Researcher: The starting design is a nanobody against a transglycosylase SLT domain-containing protein from Aeromicrobium terrae.

The target sequence is: MVGSQADAGQASQAAPVDDSALGVAADRVSRSTLRPAIAELQKEQKERAAALKDPRTAARQLLAERGWAGEFSCLDALWSGESGWDPRATNQSSGAYGIPQSLPATKMATAGKDWRTNPITQIRWGLGYIEASYGSPCAAQAFKQGHGWY

The nanobody sequence is: QVQLQESGGGLVQAGSSLRLACAATGSSSKIFEAGWYRQAPGKQRGMVAIIYPRGITYYADSVKGRFTISRDNAKNTVYLQMNSLKPEDTATYYCHASLPGRGSGAGGKYSYWGQGTQVTVSS

Co-folded model of the target and the binder:
């Protein structure tokens, strides 16, 4: 493996939020501040779970946010070839990791602390990398077709 | 084989400037992407600055406005200009660069690290 950086943060799973444990009775003083934070955590967990089941749909949404709605077929070809859209895909010889095959893997920490396991974080990072390196997903796919890497 | 050679570190007083250089040797391939990372004793290595092929740069919040990453493709070298240095900038600074493998477009992209250069900023 060329160029190894310890990216051995914890491979911790997100703990599920127990709605019953967030119960109503104990929290009159803090009720107004806890309810929005709990709802946001539940939304984030639902979005992450959906993206784990269908990362391509999450990517379509994130592409649209960047004005790249027409770029999905190129992104799909690119990341199907890199990782098969597996957020834990690892190239054992290089250490390239995740859906976008980041190298070093720890670059994805700039998009979020949960980068090891959260496909949304990985996709956000990968789209930023594509923009900064190639300008667009279709440019990145064309580059990979000509060079065998991106 | 490919080596990244860092230079430019040293002991300076707060408020001083230093310029780090990282030269890629041992390959005719040009640096694709590069960055500077730093590690103080007992801490994890953290990103300082990254430069991408289109010239777009990213900086850690703690160094924005004070540090500038740049590259010279003719010399296959990446620089970090560090201005207004503070004692908390004290660390070993490591260059990272990715370069294409030799031969074909199917040869891949490889990641390399330098051995580190010490920057010490005294108050």
């Amino acid at each position: 493996m060329v160029g190894s950086q310890a990216d051995a943060g914890q491979a911790s799973q997100a703990a599920p939020v127990d709605d019953s444990a967030l119960g109503v009775a104990a929290d009159r003083v803090s009720r107004s501040t806890l309810r929005p934070a709990i709802a946001e955590l539940q939304k984030e967990q639902k979005e992450r779970a959906a993206a784990l089941k269908d990362p391509r749909t999450a990517a379509r949404q994130l592409l649209a946010e960047r004005g790249w709605a027409g770029e999905f077929s190129c992104l799909d070809a690119l990341w199907s070839g890199e990782s098969g859209w597996d957020p834990r895909a690892t190239n054992q010889s290089s250490g390239a990791y995740g859906i976008p095959q980041s190298l070093p893997a720890t670059k994805m920490a700039t998009a979020g602390k949960d980068w090891r396991t959260n496909p949304i974080t990985q996709i956000r990072w990968g789209l930023g990398y594509i923009e900064a390196s190639y300008g667009s997903p279709c440019a990145a796919q064309a580059f990979k077709q000509g060079h065998g890497w991106y | 084989q490919v080596q990244l050679q860092e230079s430019g570190g040293g002991l300076v007083q707060a408020g001083s400037s230093l310029r780090l250089a990282c030269a890629a040797t041992g390959s005719s391939s040009k640096i694709f992407e590069a960055g500077w990372y730093r590690q103080a004793p007992g801490k994890q290595r953290g990103m300082v600055a990254i430069i991408y092929p289109r010239g777009i740069t990213y900086y850690a919040d703690s160094v924005k406005g004070r540090f500038t990453i740049s590259r010279d493709n003719a010399k296959n070298t990446v620089y970090l200009q560090m201005n207004s240095l503070k004692p908390e900038d004290t660390a070993t600074y490591y260059c990272h660069a990715s370069l294409p493998g030799r031969g074909s477009g199917a040869g891949g992209k490889y990641s390399y690290w330098g051995q580190g250069t010490q920057v010490t900023v005294s108050s």

How does it sit?

Modeller: All structures and outcomes here are computed, not measured, and may not reflect real binding. Numbering runs sequentially along each chain, without an antibody scheme.

In CDR1, Phe32 packs against target Ser133, Tyr134 and Trp149, and Glu33 forms a salt bridge with target Lys107. In CDR2, Tyr52, Pro53, Arg54 and Ile56 cover the largely helical target stretch from Tyr129 to Gly135, with Arg54 hydrogen-bonding to the backbone of target Glu131. In CDR3, His96, Pro100 and Ser111 meet target loop residues Pro104, Trp149 and Leu103, respectively. The binder's Lys109 lies against target Trp149 and hydrogen-bonds to target Tyr129 and the Tyr150 backbone.

Researcher: Does p.Ile50Asn improve complementarity with the target?

Modeller: Yes, predicted binding improves. This CDR2 position makes no steady target contact as either hydrophobic isoleucine or polar asparagine. The pose shifts, but the contacts do not explain the gain. This variant becomes the reference, the best design so far, on which further changes are made.

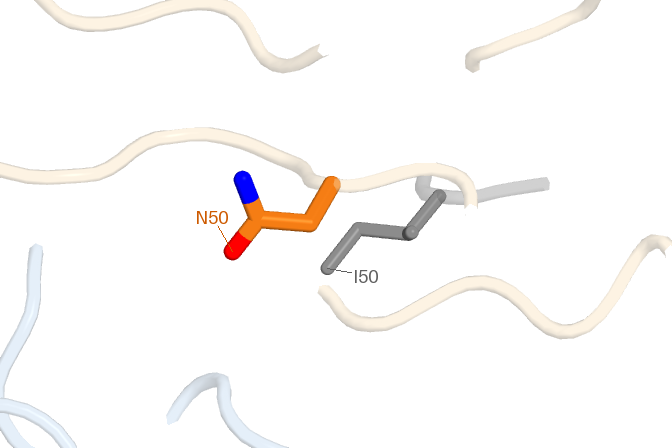
The binder's p.Ile50Asn, with the old side chain gray and the new one orange; target residues, blue in close-ups, are too distant to appear here. In every panel, a dashed line is a polar contact in that particular model; some don't hold up in repeat predictions, and the text doesn't count them.

Researcher: Would the p.Ser104Arg variant be preferred over the reference?

Modeller: No, neither is predicted to bind better. The pose moves, but the long, positive arginine finds no lasting partner from this CDR3 position, just as serine finds none. The reference stays.

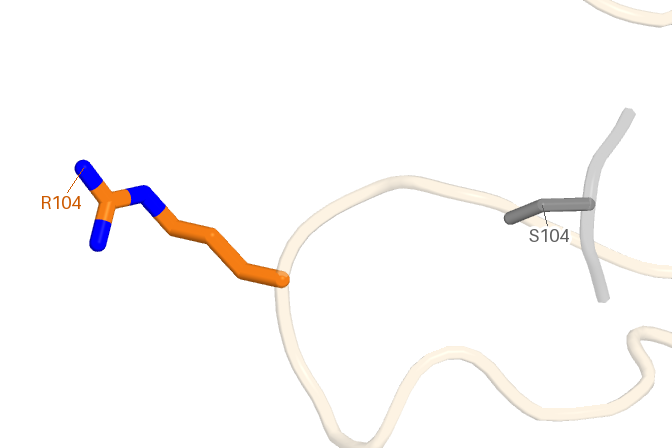
The binder's p.Ser104Arg, with the old binder laid onto the new pose and no target residue near enough to draw.

Researcher: Does p.Ala106Phe sacrifice binding strength?

Modeller: No, predicted strength is preserved. Alanine in CDR3 has no steady contact, whereas the phenylalanine ring reaches target His147. In the shifted pose, binder Tyr37 also meets target Pro104. This extra packing brings no clear benefit, so the change is not kept.

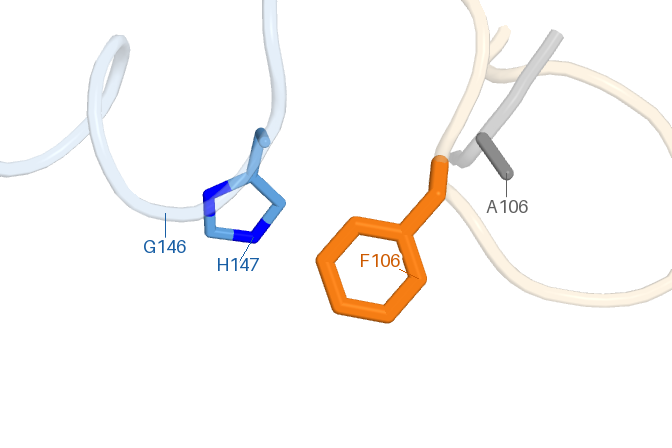
The binder's p.Ala106Phe beside target Gly146 and His147.

Researcher: How does p.Glu33Ile alter the way the binder recognises the target?

Modeller: Predicted recognition is far worse. Glutamate pairs with the positive Lys107 on a target helix, and isoleucine has no charge to offer. The variant cannot be placed with confidence, which suggests that the salt bridge helps fix the binder's position. Glu33 stays.

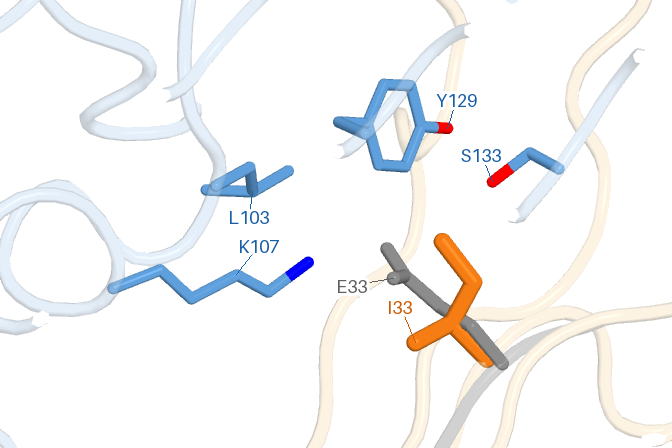
The binder's p.Glu33Ile, laid onto the earlier design's pose, with target Leu103, Lys107, Tyr129 and Ser133.

Researcher: Does p.Tyr52Phe/p.Lys109Arg give a better fit at the interface?

Modeller: No, modelled binding worsens. Phe52 lacks tyrosine's hydroxyl but still rests on target Tyr129 and Ala132. Arg109 keeps lysine's contacts, though in the shifted pose its positive charge comes close to target Lys107. Repulsion or the missing hydroxyl could be responsible, and this variant cannot separate them. Neither change is kept.

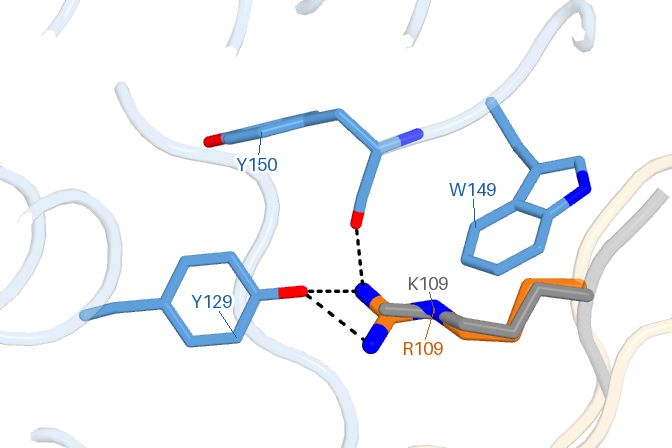
The binder's p.Lys109Arg with target Tyr129, Trp149 and Tyr150.

Researcher: Would p.Lys109Phe be preferred for engaging the target?

Modeller: No, the reference is predicted to bind far better. The pose shifts, and phenylalanine keeps the packing against target Trp149 but cannot make the hydrogen bonds to target Tyr129 and the Tyr150 backbone. Hydrophobic contact alone appears insufficient here, and the lysine stays.

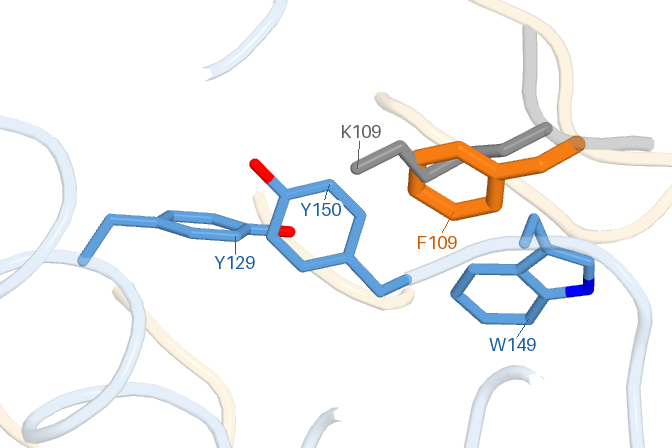
The binder's p.Lys109Phe with target Tyr129, Trp149 and Tyr150.

Researcher: Does p.Tyr59Leu cost any binding strength?

Modeller: No, computed strength is about the same. Neither the aromatic ring nor the smaller leucine touches the target steadily from this CDR2 position, so there is probably little to lose. The reference keeps tyrosine.

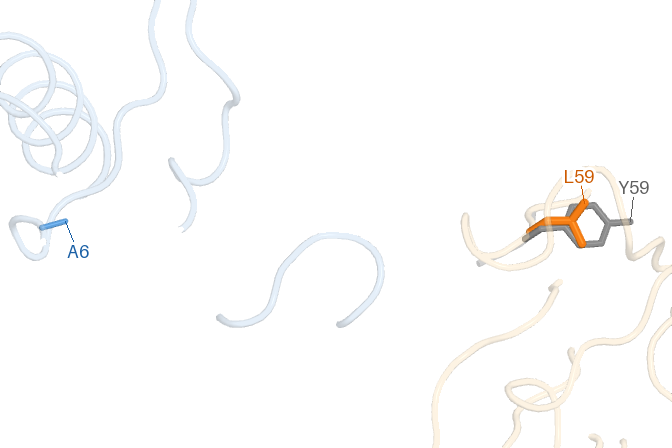
The binder's p.Tyr59Leu with target Ala6.

Researcher: How does p.Ile56Lys affect recognition?

Modeller: Predicted recognition is essentially unchanged. Both side chains lie against target Ala132, although the pose adjusts. Lysine's hydrocarbon stem can presumably cover that small methyl group as isoleucine does, while its charge gains no partner. The change is not adopted.

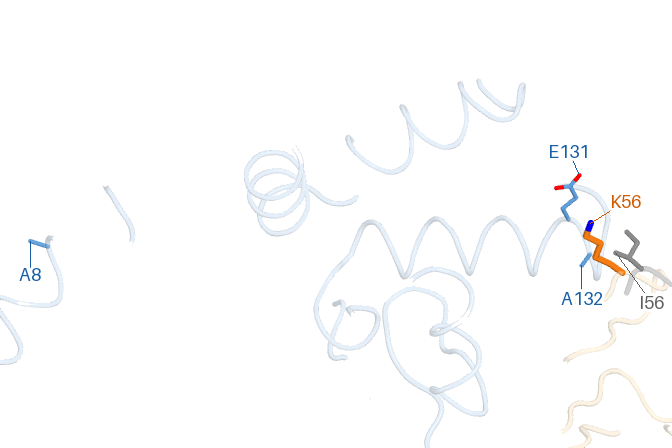
The binder's p.Ile56Lys with target Ala8, Glu131 and Ala132.

Researcher: Does p.Ser104Arg/p.Gly108His improve complementarity?

Modeller: Yes, predicted binding improves. In CDR3, Arg104 again has no steady contact, and His108 only grazes target Trp149, as glycine does. Since the arginine alone makes no difference on this reference, the histidine or the combination seems responsible. Replacing a flexible glycine may restrict the loop, and the pose does move, but the contacts offer no explanation. Both changes enter the reference.

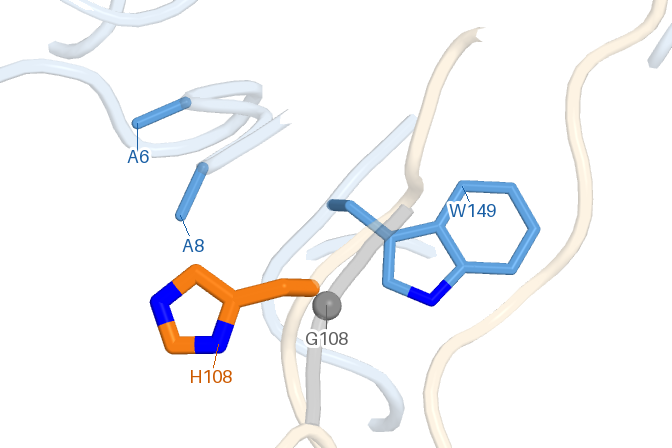
The binder's p.Gly108His, with the old binder laid onto the new pose, beside target Ala6, Ala8 and Trp149.

Researcher: Would the p.Pro53Ser variant be preferred over this reference?

Modeller: No, neither is expected to bind better. Proline in CDR2 packs against target Ser133, whereas serine, in a shifted pose, hydrogen-bonds to that residue's backbone. It looks like an even trade, and proline stays.

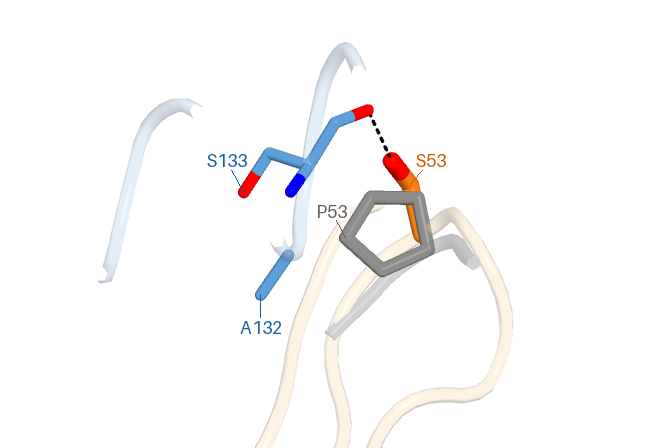
The binder's p.Pro53Ser with target Ala132 and Ser133.

Researcher: Does p.Lys109Ser sacrifice binding strength?

Modeller: Yes, the predicted loss is large. The pose changes, and serine retains none of lysine's contacts with target Tyr129, Trp149 and Tyr150. It can donate a hydrogen bond but is probably too short to reach. Taken with the phenylalanine result, this suggests that the position needs both length and a donor at its tip. Lys109 remains.

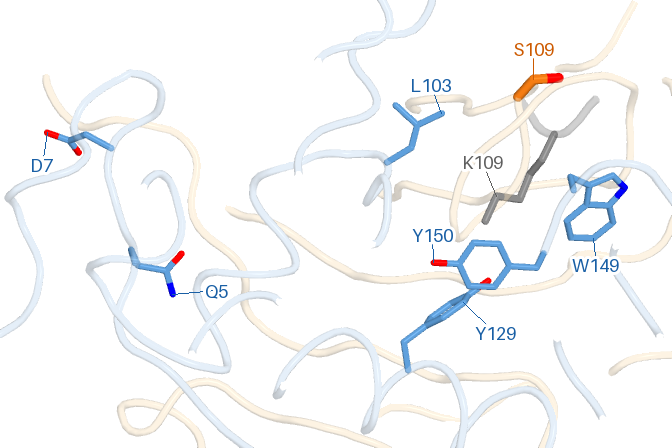
The binder's p.Lys109Ser with target Gln5, Asp7, Leu103, Tyr129, Trp149 and Tyr150.

Researcher: How does p.Glu33Tyr/p.Pro53Leu alter recognition?

Modeller: Modelled recognition is far worse. The reference has the salt bridge to target Lys107 and proline against target Ser133, while the variant has no reliable pose from which to read contacts. Losing the acid is a plausible cause, given the isoleucine result, but Leu53 may contribute. Both changes are dropped.

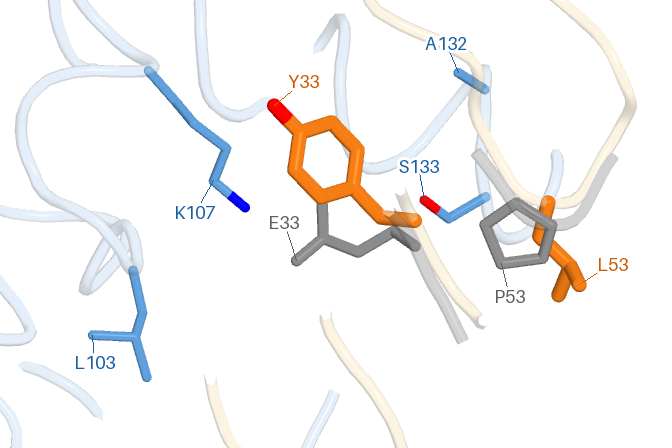
The binder's p.Glu33Tyr/p.Pro53Leu with target Leu103, Lys107, Ala132 and Ser133.

Researcher: Does p.Glu33Trp improve the fit against the target?

Modeller: No, predicted binding is much worse. An indole ring can in principle interact with a lysine's positive charge, but with the salt bridge to target Lys107 gone, no dependable placement emerges. Aromatic bulk appears to be no substitute for the negative charge, so glutamate stays.

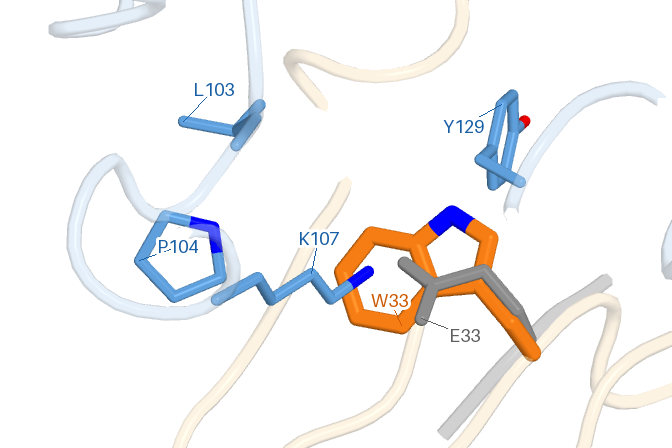
The binder's p.Glu33Trp with target Leu103, Pro104, Lys107 and Tyr129.

Researcher: Would p.Tyr52Leu/p.His96Gln be preferred for engaging the target?

Modeller: No, the predictions favor the reference by a wide margin. Leu52 still touches target Tyr129 and Ala132, and Gln96 still touches target Pro104. However, the pose shifts and binder Arg54 loses its hydrogen bond to the target Glu131 backbone. The two flat rings may hold the binder in register, though neither change can be blamed individually. Neither is kept.

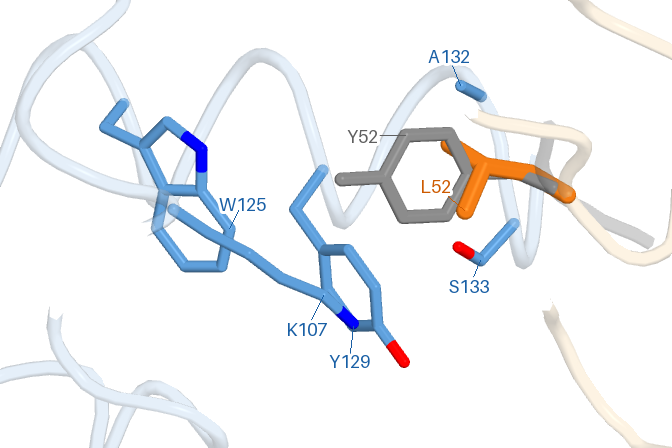
The binder's p.Tyr52Leu with target Lys107, Trp125, Tyr129, Ala132 and Ser133.

Researcher: Does p.Lys109Arg on its own sacrifice binding strength?

Modeller: No, predicted strength is preserved. Arginine is also a long, positive donor, and despite a shift in pose it keeps the packing on target Trp149 and the hydrogen bonds to target Tyr129 and the Tyr150 backbone. This time it has no close approach to target Lys107. That casts suspicion on Phe52 in the earlier pair, although the reference has changed since. With nothing gained, lysine stays.

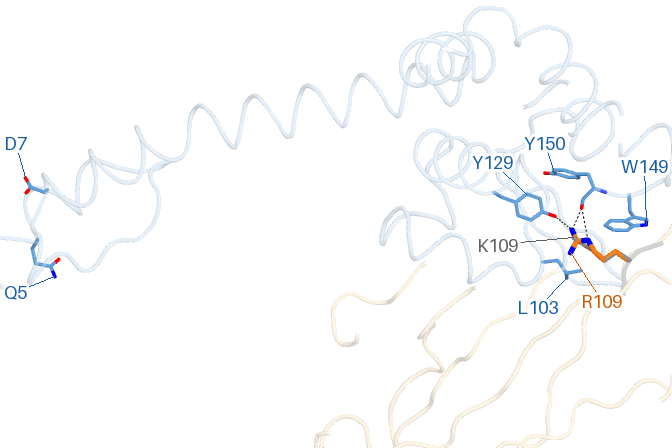
The binder's p.Lys109Arg with target Gln5, Asp7, Leu103, Tyr129, Trp149 and Tyr150.

Researcher: What does p.Glu33Tyr/p.Ile56Leu do to recognition?

Modeller: Predicted recognition worsens sharply. The reference pairs Glu33 with target Lys107 and sets Ile56 against target Ala132, whereas the variant's placement is too uncertain to interpret. Leucine is a mild change at a position that tolerates lysine, so the missing acid is the likelier cause. Both changes are discarded.

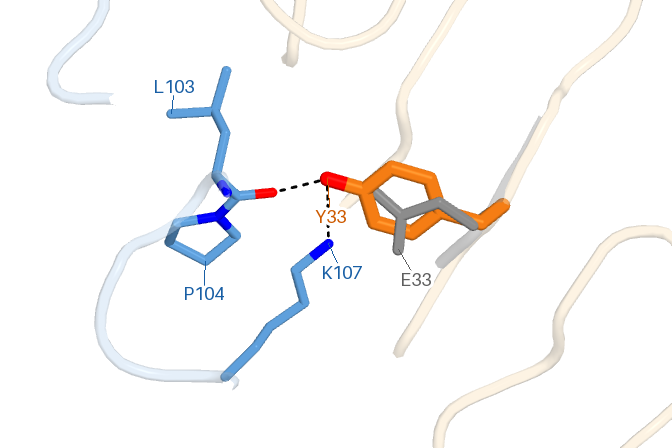
The binder's p.Glu33Tyr with target Leu103, Pro104 and Lys107.

Researcher: Does p.Ser98Ile improve complementarity?

Modeller: Yes, predicted binding improves greatly. The small, polar serine in CDR3 has no steady contact, but isoleucine packs against target Leu103, a natural hydrophobic partner. As the pose shifts, binder Tyr58 meets target Thr110, and binder Lys109 gains packing on target Tyr150 while losing its hydrogen bond to target Tyr129. The added packing probably accounts for the gain, and that particular bond is apparently dispensable. This variant becomes the reference.

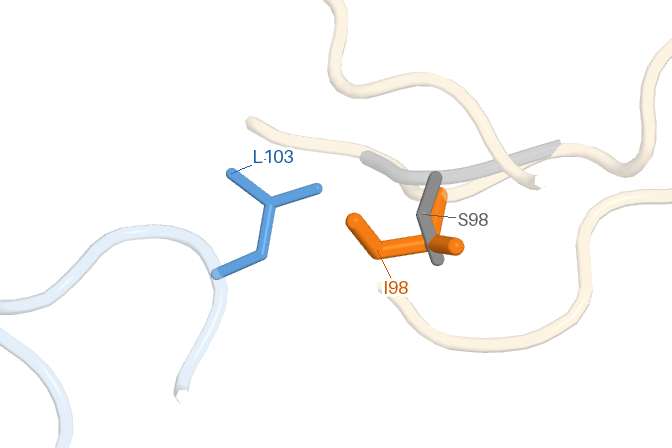
The binder's p.Ser98Ile with target Leu103.

Researcher: Would the p.Glu33Asp variant be preferred over it?

Modeller: No, neither is predicted to bind better. Aspartate is shorter but keeps the salt bridge to target Lys107. Binder Phe32 picks up contact with target Ser133, while binder Tyr58 loses target Thr110. Charge seems to matter more here than exact length. The reference keeps glutamate.

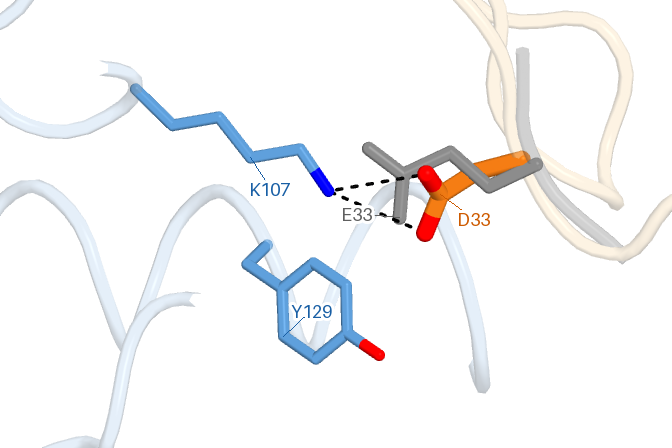
The binder's p.Glu33Asp with target Lys107 and Tyr129.

Researcher: Which design is best overall?

Modeller: The one carrying p.Ile50Asn/p.Ser98Ile/p.Ser104Arg/p.Gly108His. It is predicted to bind far better than the starting design, and its interface is modelled with confidence.

Its sequence is: QVQLQESGGGLVQAGSSLRLACAATGSSSKIFEAGWYRQAPGKQRGMVANIYPRGITYYADSVKGRFTISRDNAKNTVYLQMNSLKPEDTATYYCHAILPGRGRGAGHKYSYWGQGTQVTVSS

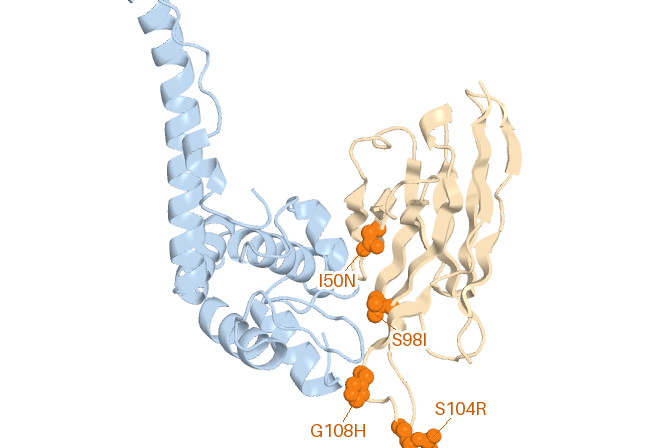
The whole final complex, with the target pale blue, the binder pale orange and the side chains that differ from the start as orange spheres.

Researcher: What does this target want from a binder?

Modeller: The predictions favor an acid at binder position 33, either glutamate or aspartate, facing target Lys107. At binder position 109 they favor a long, positive donor, lysine or arginine, that lies against target Trp149 and reaches the Tyr150 backbone. At binder position 98 they favor hydrophobic packing on target Leu103, as isoleucine provides.

Around these, binder Phe32 packs against target Tyr134, Phe143 and Trp149, Arg54 bonds to the target Glu131 backbone, and framework Met47 lies against target Lys107 and Thr110, though none of the three is varied. The binder's Tyr52 and His96 are best retained, with the caveat that they are changed only in pairs. Its Asn50 and the Arg104 and His108 pair are also favored, for reasons the contacts leave unclear, while its positions 53, 56, 59 and 106 tolerate the single changes tried.

On the binder, the predictions argue against an uncharged side chain at 33 and against a short or purely hydrophobic one at 109. They also caution against counting on any new contact, since packing on target His147 brings no predicted gain while packing on target Leu103 accompanies a large one.